# Reading a minibinder interface on a Mor domain protein

A tyrosine, able to offer both an aromatic face and a hydrogen bond, sits in the mostly helical site studied here. It belongs to the target, a Mor transcription activator domain-containing protein from Clostridia, and the binder is a 77-residue minibinder. Every structure and binding outcome below is computed, not measured.

Target sequence: MIEIPQWLRDTDPALLPEQHRKIAELIGYDKMLNLVSTYSGDYLYIPKLDAIIRAVRNKSLIEDHRKGTAPLELAHKYDLSVVQVYEIIKRAQADRNDEQITFFEGK

Starting binder: PSLPEQYEMVDGIIDTLKRILGKLEARLRRLKAAGASKEAIEATEYQIRQTAAALDQNFARLRELAPMIARERRANQ

Backbone model:
Amino acid sequence: MIEIPQWLRDTDPALLPEQHRKIAELIGYDKMLNLVSTYSGDYLYIPKLDAIIRAVRNKSLIEDHRKGTAPLELAHKYDLSVVQVYEIIKRAQADRNDEQITFFEGK
Amino acid sequence: PSLPEQYEMVDGIIDTLKRILGKLEARLRRLKAAGASKEAIEATEYQIRQTAAALDQNFARLRELAPMIARERRANQ
């Protein structure tokens, strides 16, 4: 992380390139400067909000299932089809099984 | 059959049951949209519950098989 000089922190955001100014309007100038300092020259992919919502929902659903909630009940709770619930559970179970099976084979 | 073969067989059964479940859910949606009888709707809901029960049993079998396979592979090292 490059230390941000005070004169830059005191600079009028209107002097920024358009992209940086738009980010500063969204999150604040100081936070935008921290972002640029952290990722300077890198690509930062911003996923769709729906993907984030689904990922958080799926993790919650998987935890509920692990604690004993039946898949049919999960379909109701999360407003999903029963097939979607089993697809989420299958993916989580396959990942866990792969970790168990391949751990010893990790040569 | 070997433990890995049993695992693949159970995984295939799960895929088949998920396909059946998808067809049953589509059928239920069509019946509700058509205003079908309570009896027809309840019969389809029963089939969904039975298919879900079979899925749950097969997922439990996969959970059982994974550590057995890992243990067998360690023993064969």
């Amino acid at each position: 992380m490059i230390e941000i000089p005070q004169w830059l922190r005191d600079t009028d955001p209107a002097l920024l390139p358009e992209q940086h100014r738009k980010i500063a309007e969204l999150i604040g100038y100081d936070k935008m400067l921290n972002l640029v300092s952290t990722y300077s020259g890198d690509y930062l992919y911003i996923p769709k909000l729906d993907a984030i919502i689904r990922a958080v929902r799926n993790k919650s659903l998987i935890e509920d299932h692990r604690k004993g909630t039946a898949p049919l009940e999960l379909a109701h709770k999360y407003d999903l089809s029963v097939v979607q619930v089993y697809e989420i559970i299958k993916r989580a179970q396959a990942d866990r099984n792969d970790e168990q099976i391949t751990f010893f084979e990790g040569k | 059959p070997s433990l890995p073969e049993q695992y693949e067989m159970v995984d295939g059964i799960i895929d088949t049951l998920k396909r059946i479940l998808g067809k049953l859910e589509a059928r239920l949606r069509r019946l509700k949209a058509a205003g079908a009888s309570k009896e027809a709707i309840e019969a389809t809901e029963y089939q969904i519950r039975q298919t879900a029960a079979a899925l749950d049993q097969n997922f439990a079998r996969l959970r059982e098989l994974a550590p057995m396979i890992a243990r067998e592979r360690r023993a064969n090292q």

Each round mutates the parent, meaning the best binder so far.

## Round 1: L62T/R63L

In binder helix 2, Leu62 grazes target Asn97 and Arg63 rests against target Gln93. Might L62T/R63L be expected to bind more poorly?

Prediction: Yes, much more poorly. The variant has no reliable placement on the target. Losing a long polar side chain beside Gln93 may matter, but the two mutations cannot be separated.

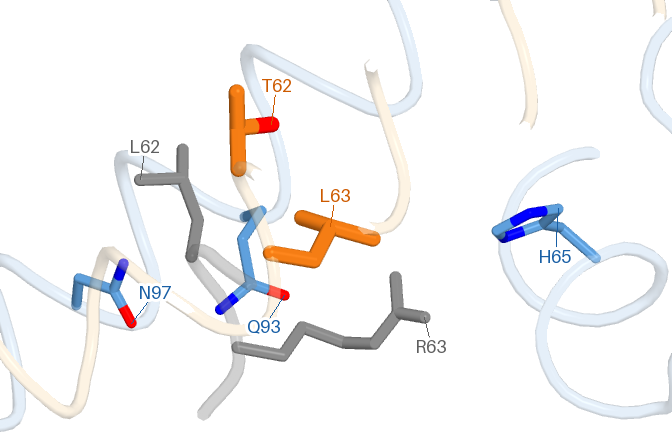
L62T/R63L near target His65, Gln93 and Asn97, with old side chains gray, new ones orange and target residues blue. Each close-up shows one of several predicted models, with close polar atoms joined by dashes; some don't hold up in repeat predictions, and the text doesn't count them.

## Round 2: A53K

Ala53, in binder helix 2, has no consistent contact with the target. True or false: A53K strengthens binding.

Prediction: False; binding gets weaker. The binding arrangement becomes uncertain, and the contacts do not explain why.

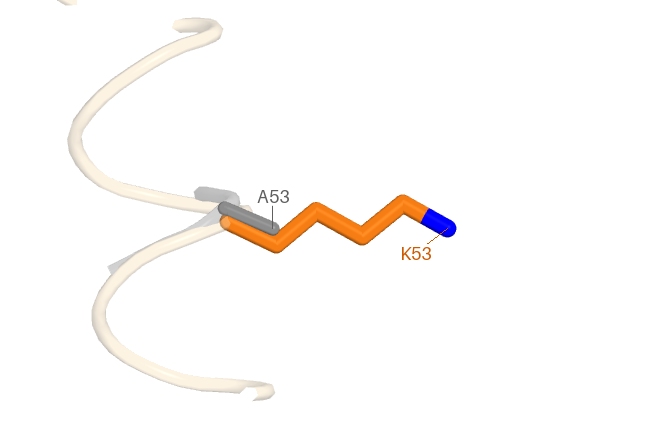
A53K, with no target residue near enough to draw.

## Round 3: L62Q/P67A

In binder helix 2, Leu62 brushes target Asn97 and Pro67 brushes target Gln100. Is the L62Q/P67A version a better binder than the parent?

Prediction: Yes, far better, and it becomes the parent. Binder Gln62, Arg63 and the Phe59 backbone all gain hydrogen bonds to target Gln93. Ala67 still only skims Gln100, but binder Ala70 now settles against it. An amide suits this polar patch, and removing proline may regularise the helix; either could account for the gain.

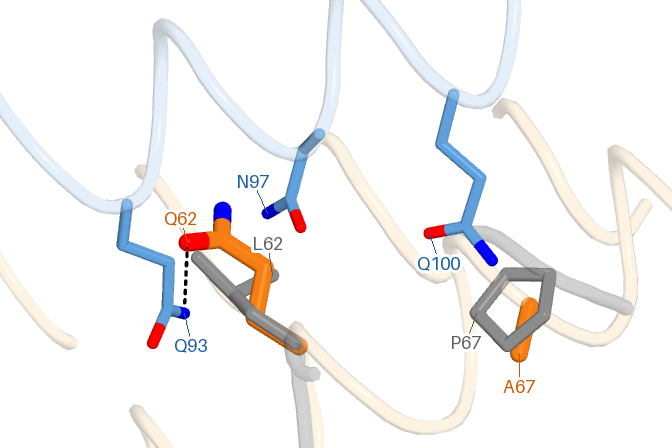
L62Q/P67A beside target Gln93, Asn97 and Gln100.

## Round 4: E25D/R49E

Glu25, in binder helix 1, lies against target Ser81 and Val82 and hydrogen-bonds to the backbone of Val82 and Val83. Arg49, in binder helix 2, grazes target Leu72. Is E25D/R49E affinity-enhancing, affinity-reducing or affinity-neutral?

Prediction: Strongly affinity-reducing. Asp25 only brushes Ser81 and Val82, and Glu49 stays marginal. Binder Leu21, Ala52 and Asp56 lose packing with target Val83, Leu72 and Pro71, respectively. Aspartate is probably too short to reach the backbone, though R49E may contribute.

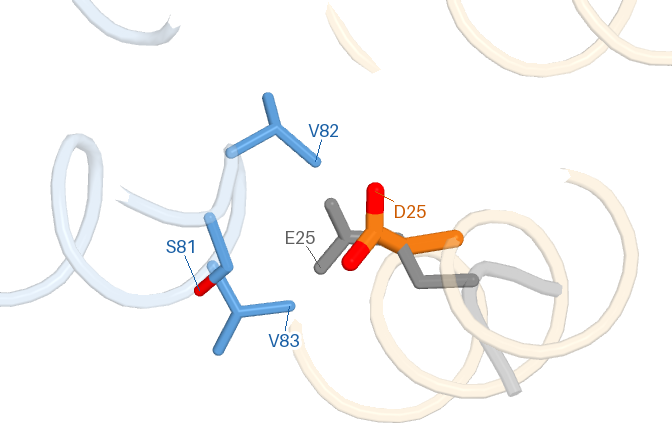
E25D beside target Ser81, Val82 and Val83.

## Round 5: A67R

Ala67, in binder helix 2, makes glancing contact with target Gln100. How does A67R rate as a modification?

Prediction: Most likely very harmful. No dependable complex emerges. A long, charged side chain may be hard to accommodate here, though no contact confirms this.

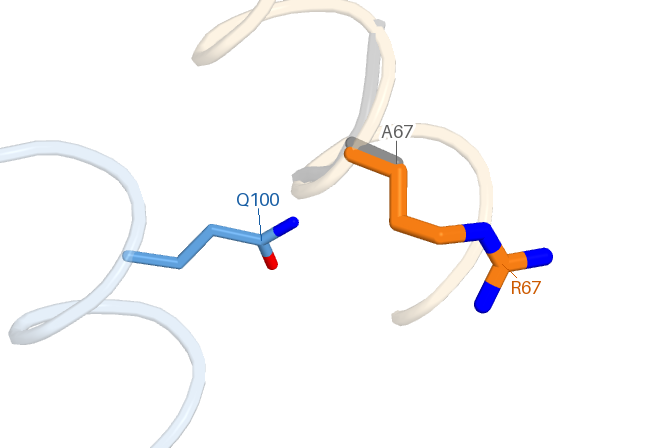
A67R laid onto the parent's pose, beside target Gln100.

## Round 6: D11Q/Q62E

Asp11, in binder helix 1, forms a salt bridge with target Lys90, while binder Gln62 hydrogen-bonds to target Gln93. Good or bad for binding: D11Q/Q62E?

Prediction: Very bad. The binder's placement becomes unreliable. One mutation removes a charge that complements Lys90, and the other replaces an amide with an acid that cannot donate hydrogen bonds. Either could be responsible.

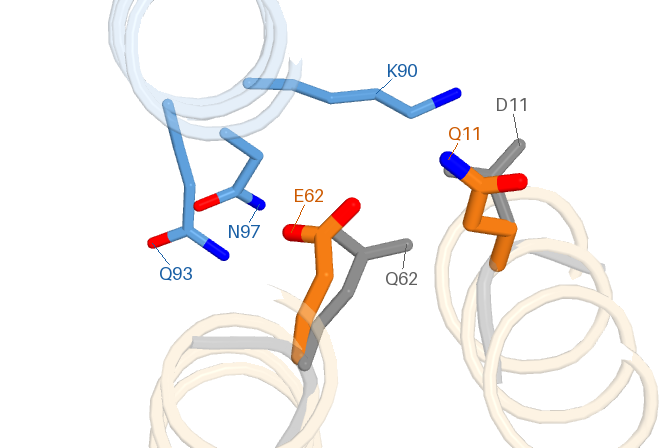
D11Q/Q62E laid onto the parent's pose, near target Lys90, Gln93 and Asn97.

## Round 7: Q62K

Binder Gln62 is a hydrogen-bonding partner of target Gln93. Should we expect Q62K alone to weaken binding?

Prediction: Yes, greatly. The binder adopts a different pose, in which Lys62 has no lasting target contact. Lysine seems a poor substitute for the neutral amide, perhaps because target Lys90 and Arg96 already make this region positive.

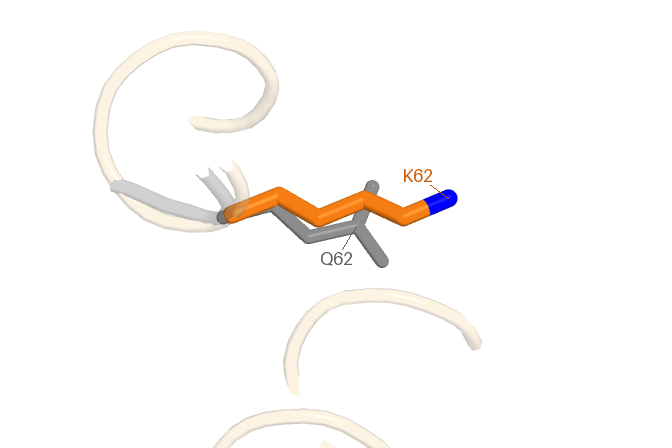
Q62K with the parent laid onto the new pose and no target residue near enough to draw.

## Round 8: E25Q/A66E

Binder Glu25 bonds to the backbone of target Val82 and Val83. Ala66, in binder helix 2, nestles against target Asn97 and Ile101. True or false: E25Q/A66E strengthens binding.

Prediction: False; binding gets much weaker. The variant finds no convincing placement. Glutamine keeps the length at 25 but loses the charge, while glutamate may crowd position 66. Their effects cannot be told apart.

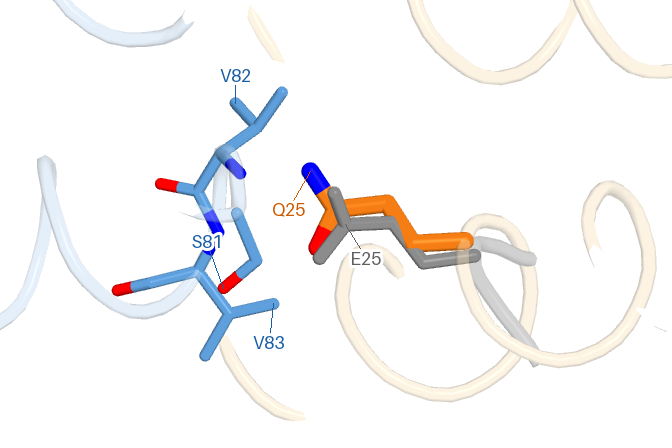
E25Q laid onto the parent's pose, beside target Ser81, Val82 and Val83.

## Round 9: K18L

Lys18, in binder helix 1, lies along target Glu87 and Lys90, close to the latter's positive charge. Does K18L give a better binder than the parent?

Prediction: Yes, and it becomes the new parent. Leu18 leans on target Tyr86. Relieving repulsion while covering the ring plausibly outweighs the contacts lost elsewhere: binder Asp56 with target Pro71, binder Phe59 with target Ile89, and binder Gln77 with the backbone of target Phe104.

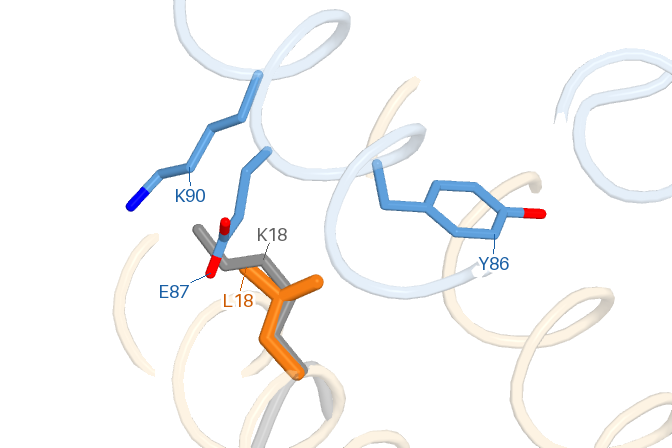
K18L among target Tyr86, Glu87 and Lys90.

## Round 10: L18I/A52K

Binder Leu18 touches target Tyr86. Ala52, in binder helix 2, fits against target Leu72 and Tyr86, and its backbone hydrogen-bonds to the tyrosine. Does L18I/A52K enhance affinity, reduce it or leave it alone?

Prediction: It reduces affinity sharply. Ile18 contacts target Val83, Tyr86 and Lys90, but Lys52 only skims alanine's former partners. Binder Leu21 loses target Val83, and binder Glu25 loses target Ser81 and its bond to Val82. Lysine may be too bulky for this spot, although isoleucine is not ruled out.

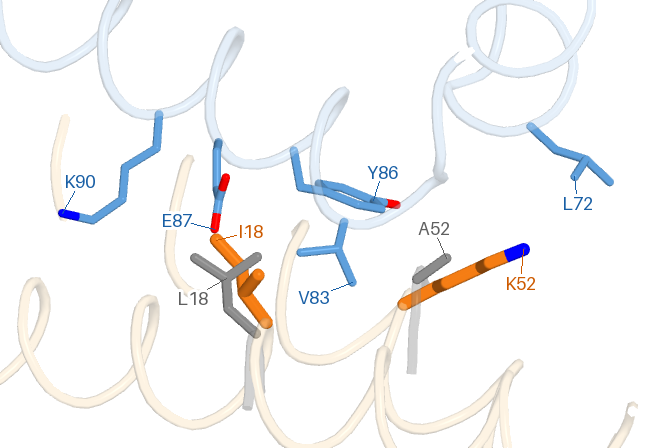
L18I/A52K among target Leu72, Val83, Tyr86, Glu87 and Lys90.

## Round 11: R63Y/Q77L

Binder Arg63 lies against target Gln93 and hydrogen-bonds to it, near the like charge of target Arg96. Gln77, at the binder's tail, brushes target Phe104. How would you rate R63Y/Q77L?

Prediction: Neutral, most likely, so the parent stays. Tyr63 rests against Arg96 and hydrogen-bonds to it, while Leu77 makes no persistent contact. Binder Gln62 loses its bond to Gln93, so gains and losses may cancel.

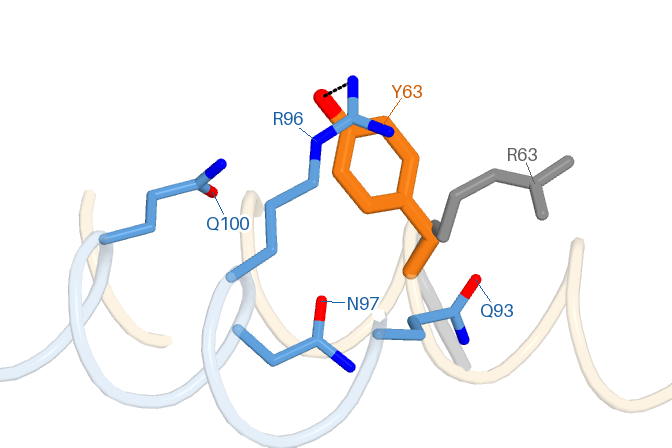
R63Y near target Gln93, Arg96, Asn97 and Gln100.

## Round 12: I14E/F59K

Ile14, in binder helix 1, lies against target Lys90. Phe59, in binder helix 2, spans target Tyr86, Lys90 and Gln93, bonding to the last through its backbone. Is I14E/F59K good or bad for binding?

Prediction: Very bad. No trustworthy bound structure results. Both mutations put charge in place of nonpolar packing, which probably disrupts the centre of the interface, though neither is tested alone.

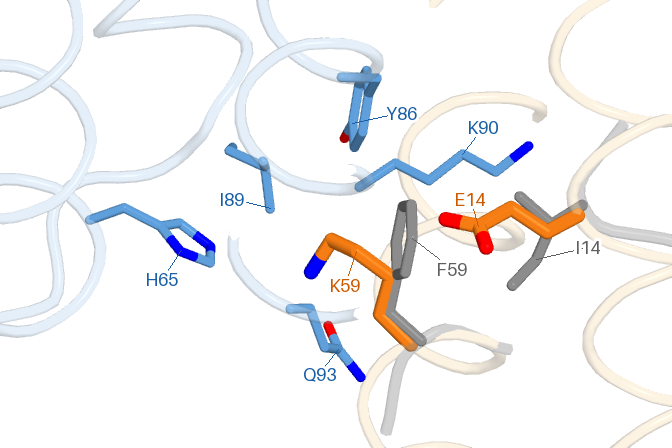
I14E/F59K near target Tyr86, Ile89, Lys90 and Gln93.

## Round 13: L18M/Q62L

Binder Leu18 meets target Tyr86, and binder Gln62 bonds to target Gln93. Might L18M/Q62L bind more poorly?

Prediction: Yes, poorer binding is expected. Met18 reaches target Tyr86, Glu87 and Lys90, and binder Asp56 regains target Pro71. However, Leu62 merely grazes target Asn97, and binder Phe59 loses both its packing and its bond with Gln93. This suggests that glutamine helps at 62, though methionine could share the blame.

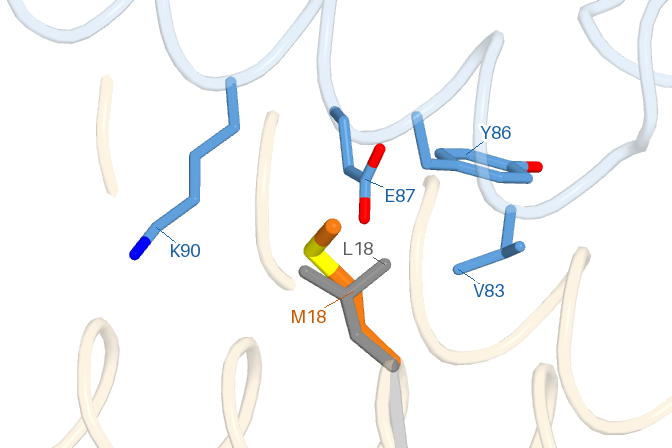
L18M among target Val83, Tyr86, Glu87 and Lys90.

## Round 14: E25R

Binder Glu25 sits against target Ser81 and Val82, bonded to the backbone of Val82 and Val83. True or false: E25R improves binding.

Prediction: False; binding gets far weaker. Arg25 touches Val82 but makes no backbone bonds, and a new contact between binder Ala70 and target Phe104 does not compensate. Backbone NH groups at the start of a helix welcome a carboxylate, so glutamate probably supplies the right charge and reach. That also fits the aspartate and glutamine variants.

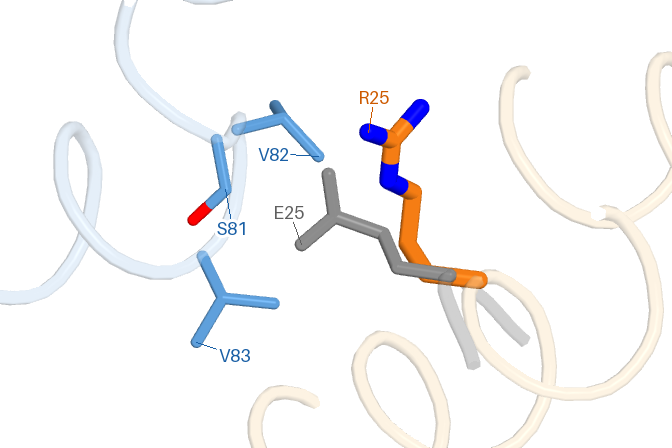
E25R beside target Ser81, Val82 and Val83.

## Round 15: R63Y/A67T

Binder Arg63 bonds to target Gln93 near Arg96, and binder Ala67 skims target Gln100. Is R63Y/A67T a better binder than the parent?

Prediction: No, they are on par, and the parent is kept. Tyr63 again packs and hydrogen-bonds with Arg96, and Thr67 bonds to Gln100. Binder Gln62 again loses its bond to Gln93, suggesting an exchange of polar contacts with no net benefit.

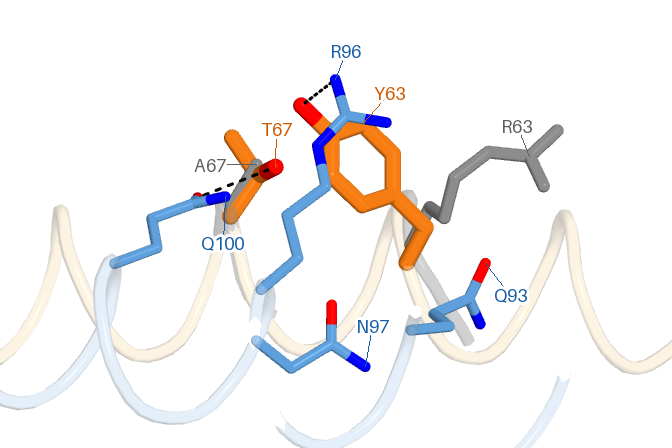
R63Y/A67T near target Gln93, Arg96, Asn97 and Gln100.

## Round 16: D56V

Asp56, in binder helix 2, touches target Tyr86 and hydrogen-bonds to it. Which category fits D56V: affinity-enhancing, affinity-reducing or affinity-neutral?

Prediction: Affinity-reducing. Val56 hardly meets the tyrosine, and binder Ala52 loses both its backbone bond to Tyr86 and its packing with target Leu72. Binder Glu25 and Phe59 gain contact with target Val83 and Ile89, respectively, but the tyrosine's hydroxyl apparently needs a polar partner.

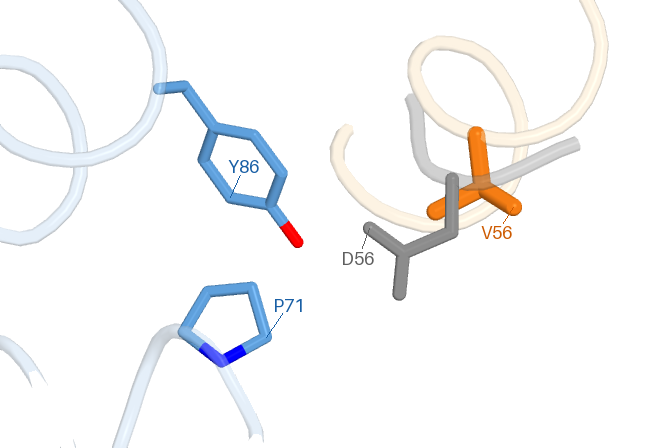
D56V beside target Pro71 and Tyr86.

## Round 17: G22S

Gly22, in binder helix 1, lightly brushes target Val83. What rating does G22S earn?

Prediction: Most likely neutral, leaving the parent in place. Ser22 makes the same faint contact, so this position seems to have room for a small side chain without profiting from it.

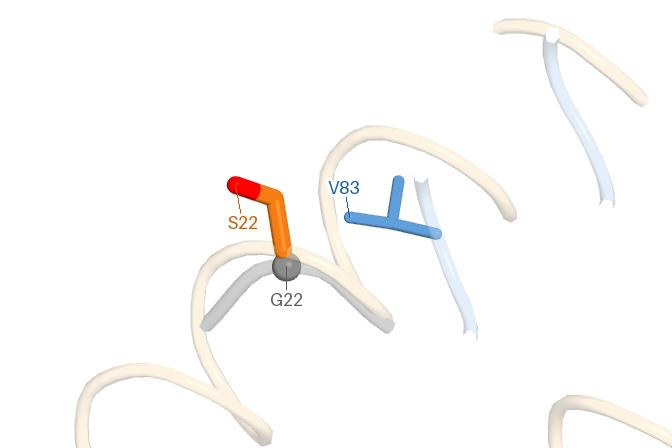
G22S beside target Val83.

## Round 18: L21F

Leu21, in binder helix 1, fits among target Val82, Val83 and Tyr86. Good or bad for binding: L21F?

Prediction: Very bad. Phe21 keeps the valines but loses Tyr86. Binder Phe59 gains target Ile89, yet binder Glu25 loses its packing with Ser81 and Val82 and its bond to the Val82 backbone. The larger ring probably pushes this neighbour out of position.

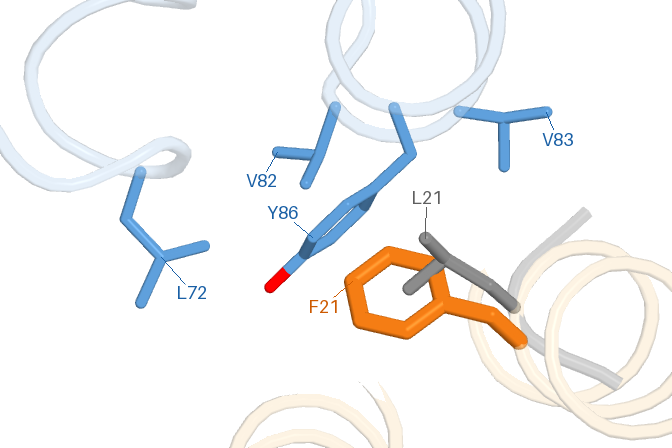
L21F among target Leu72, Val82, Val83 and Tyr86.

## What does this target want from a binder?

The best design carries K18L/L62Q/P67A. It has a confidently modelled interface and is predicted to bind far better than the starting binder.

Final binder: PSLPEQYEMVDGIIDTLLRILGKLEARLRRLKAAGASKEAIEATEYQIRQTAAALDQNFARQRELAAMIARERRANQ

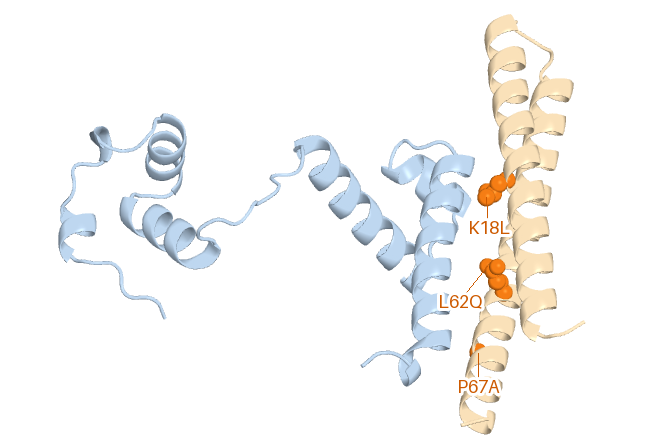
The final complex, with the target pale blue, the binder pale orange and side chains that differ from the start as orange spheres.

Around target Tyr86, the predictions favor closely fitted nonpolar binder residues: Leu18, Leu21, a small Ala52, Leu55 and Phe59, with Asp56 as a hydrogen-bonding partner. They favor binder Glu25 at the backbone of target Val82 and Val83. Target Lys90 is met by binder Asp11 and Asp15 for charge and Ile14 for packing, though none of these is varied alone.

Toward target Gln93 and Gln100, the preferred binder has a neutral amide at 62 and a small residue at 67. Variants with Tyr63, Thr67, Leu77 or Ser22 are tolerated without predicted gain.

The predictions argue against positive residues at binder positions 18, 25, 53, 62 and 67, an aromatic ring at 21 and valine at 56. Paired mutations also caution against shortening or neutralising Glu25 and against putting charge at 14, 52, 59 or 66.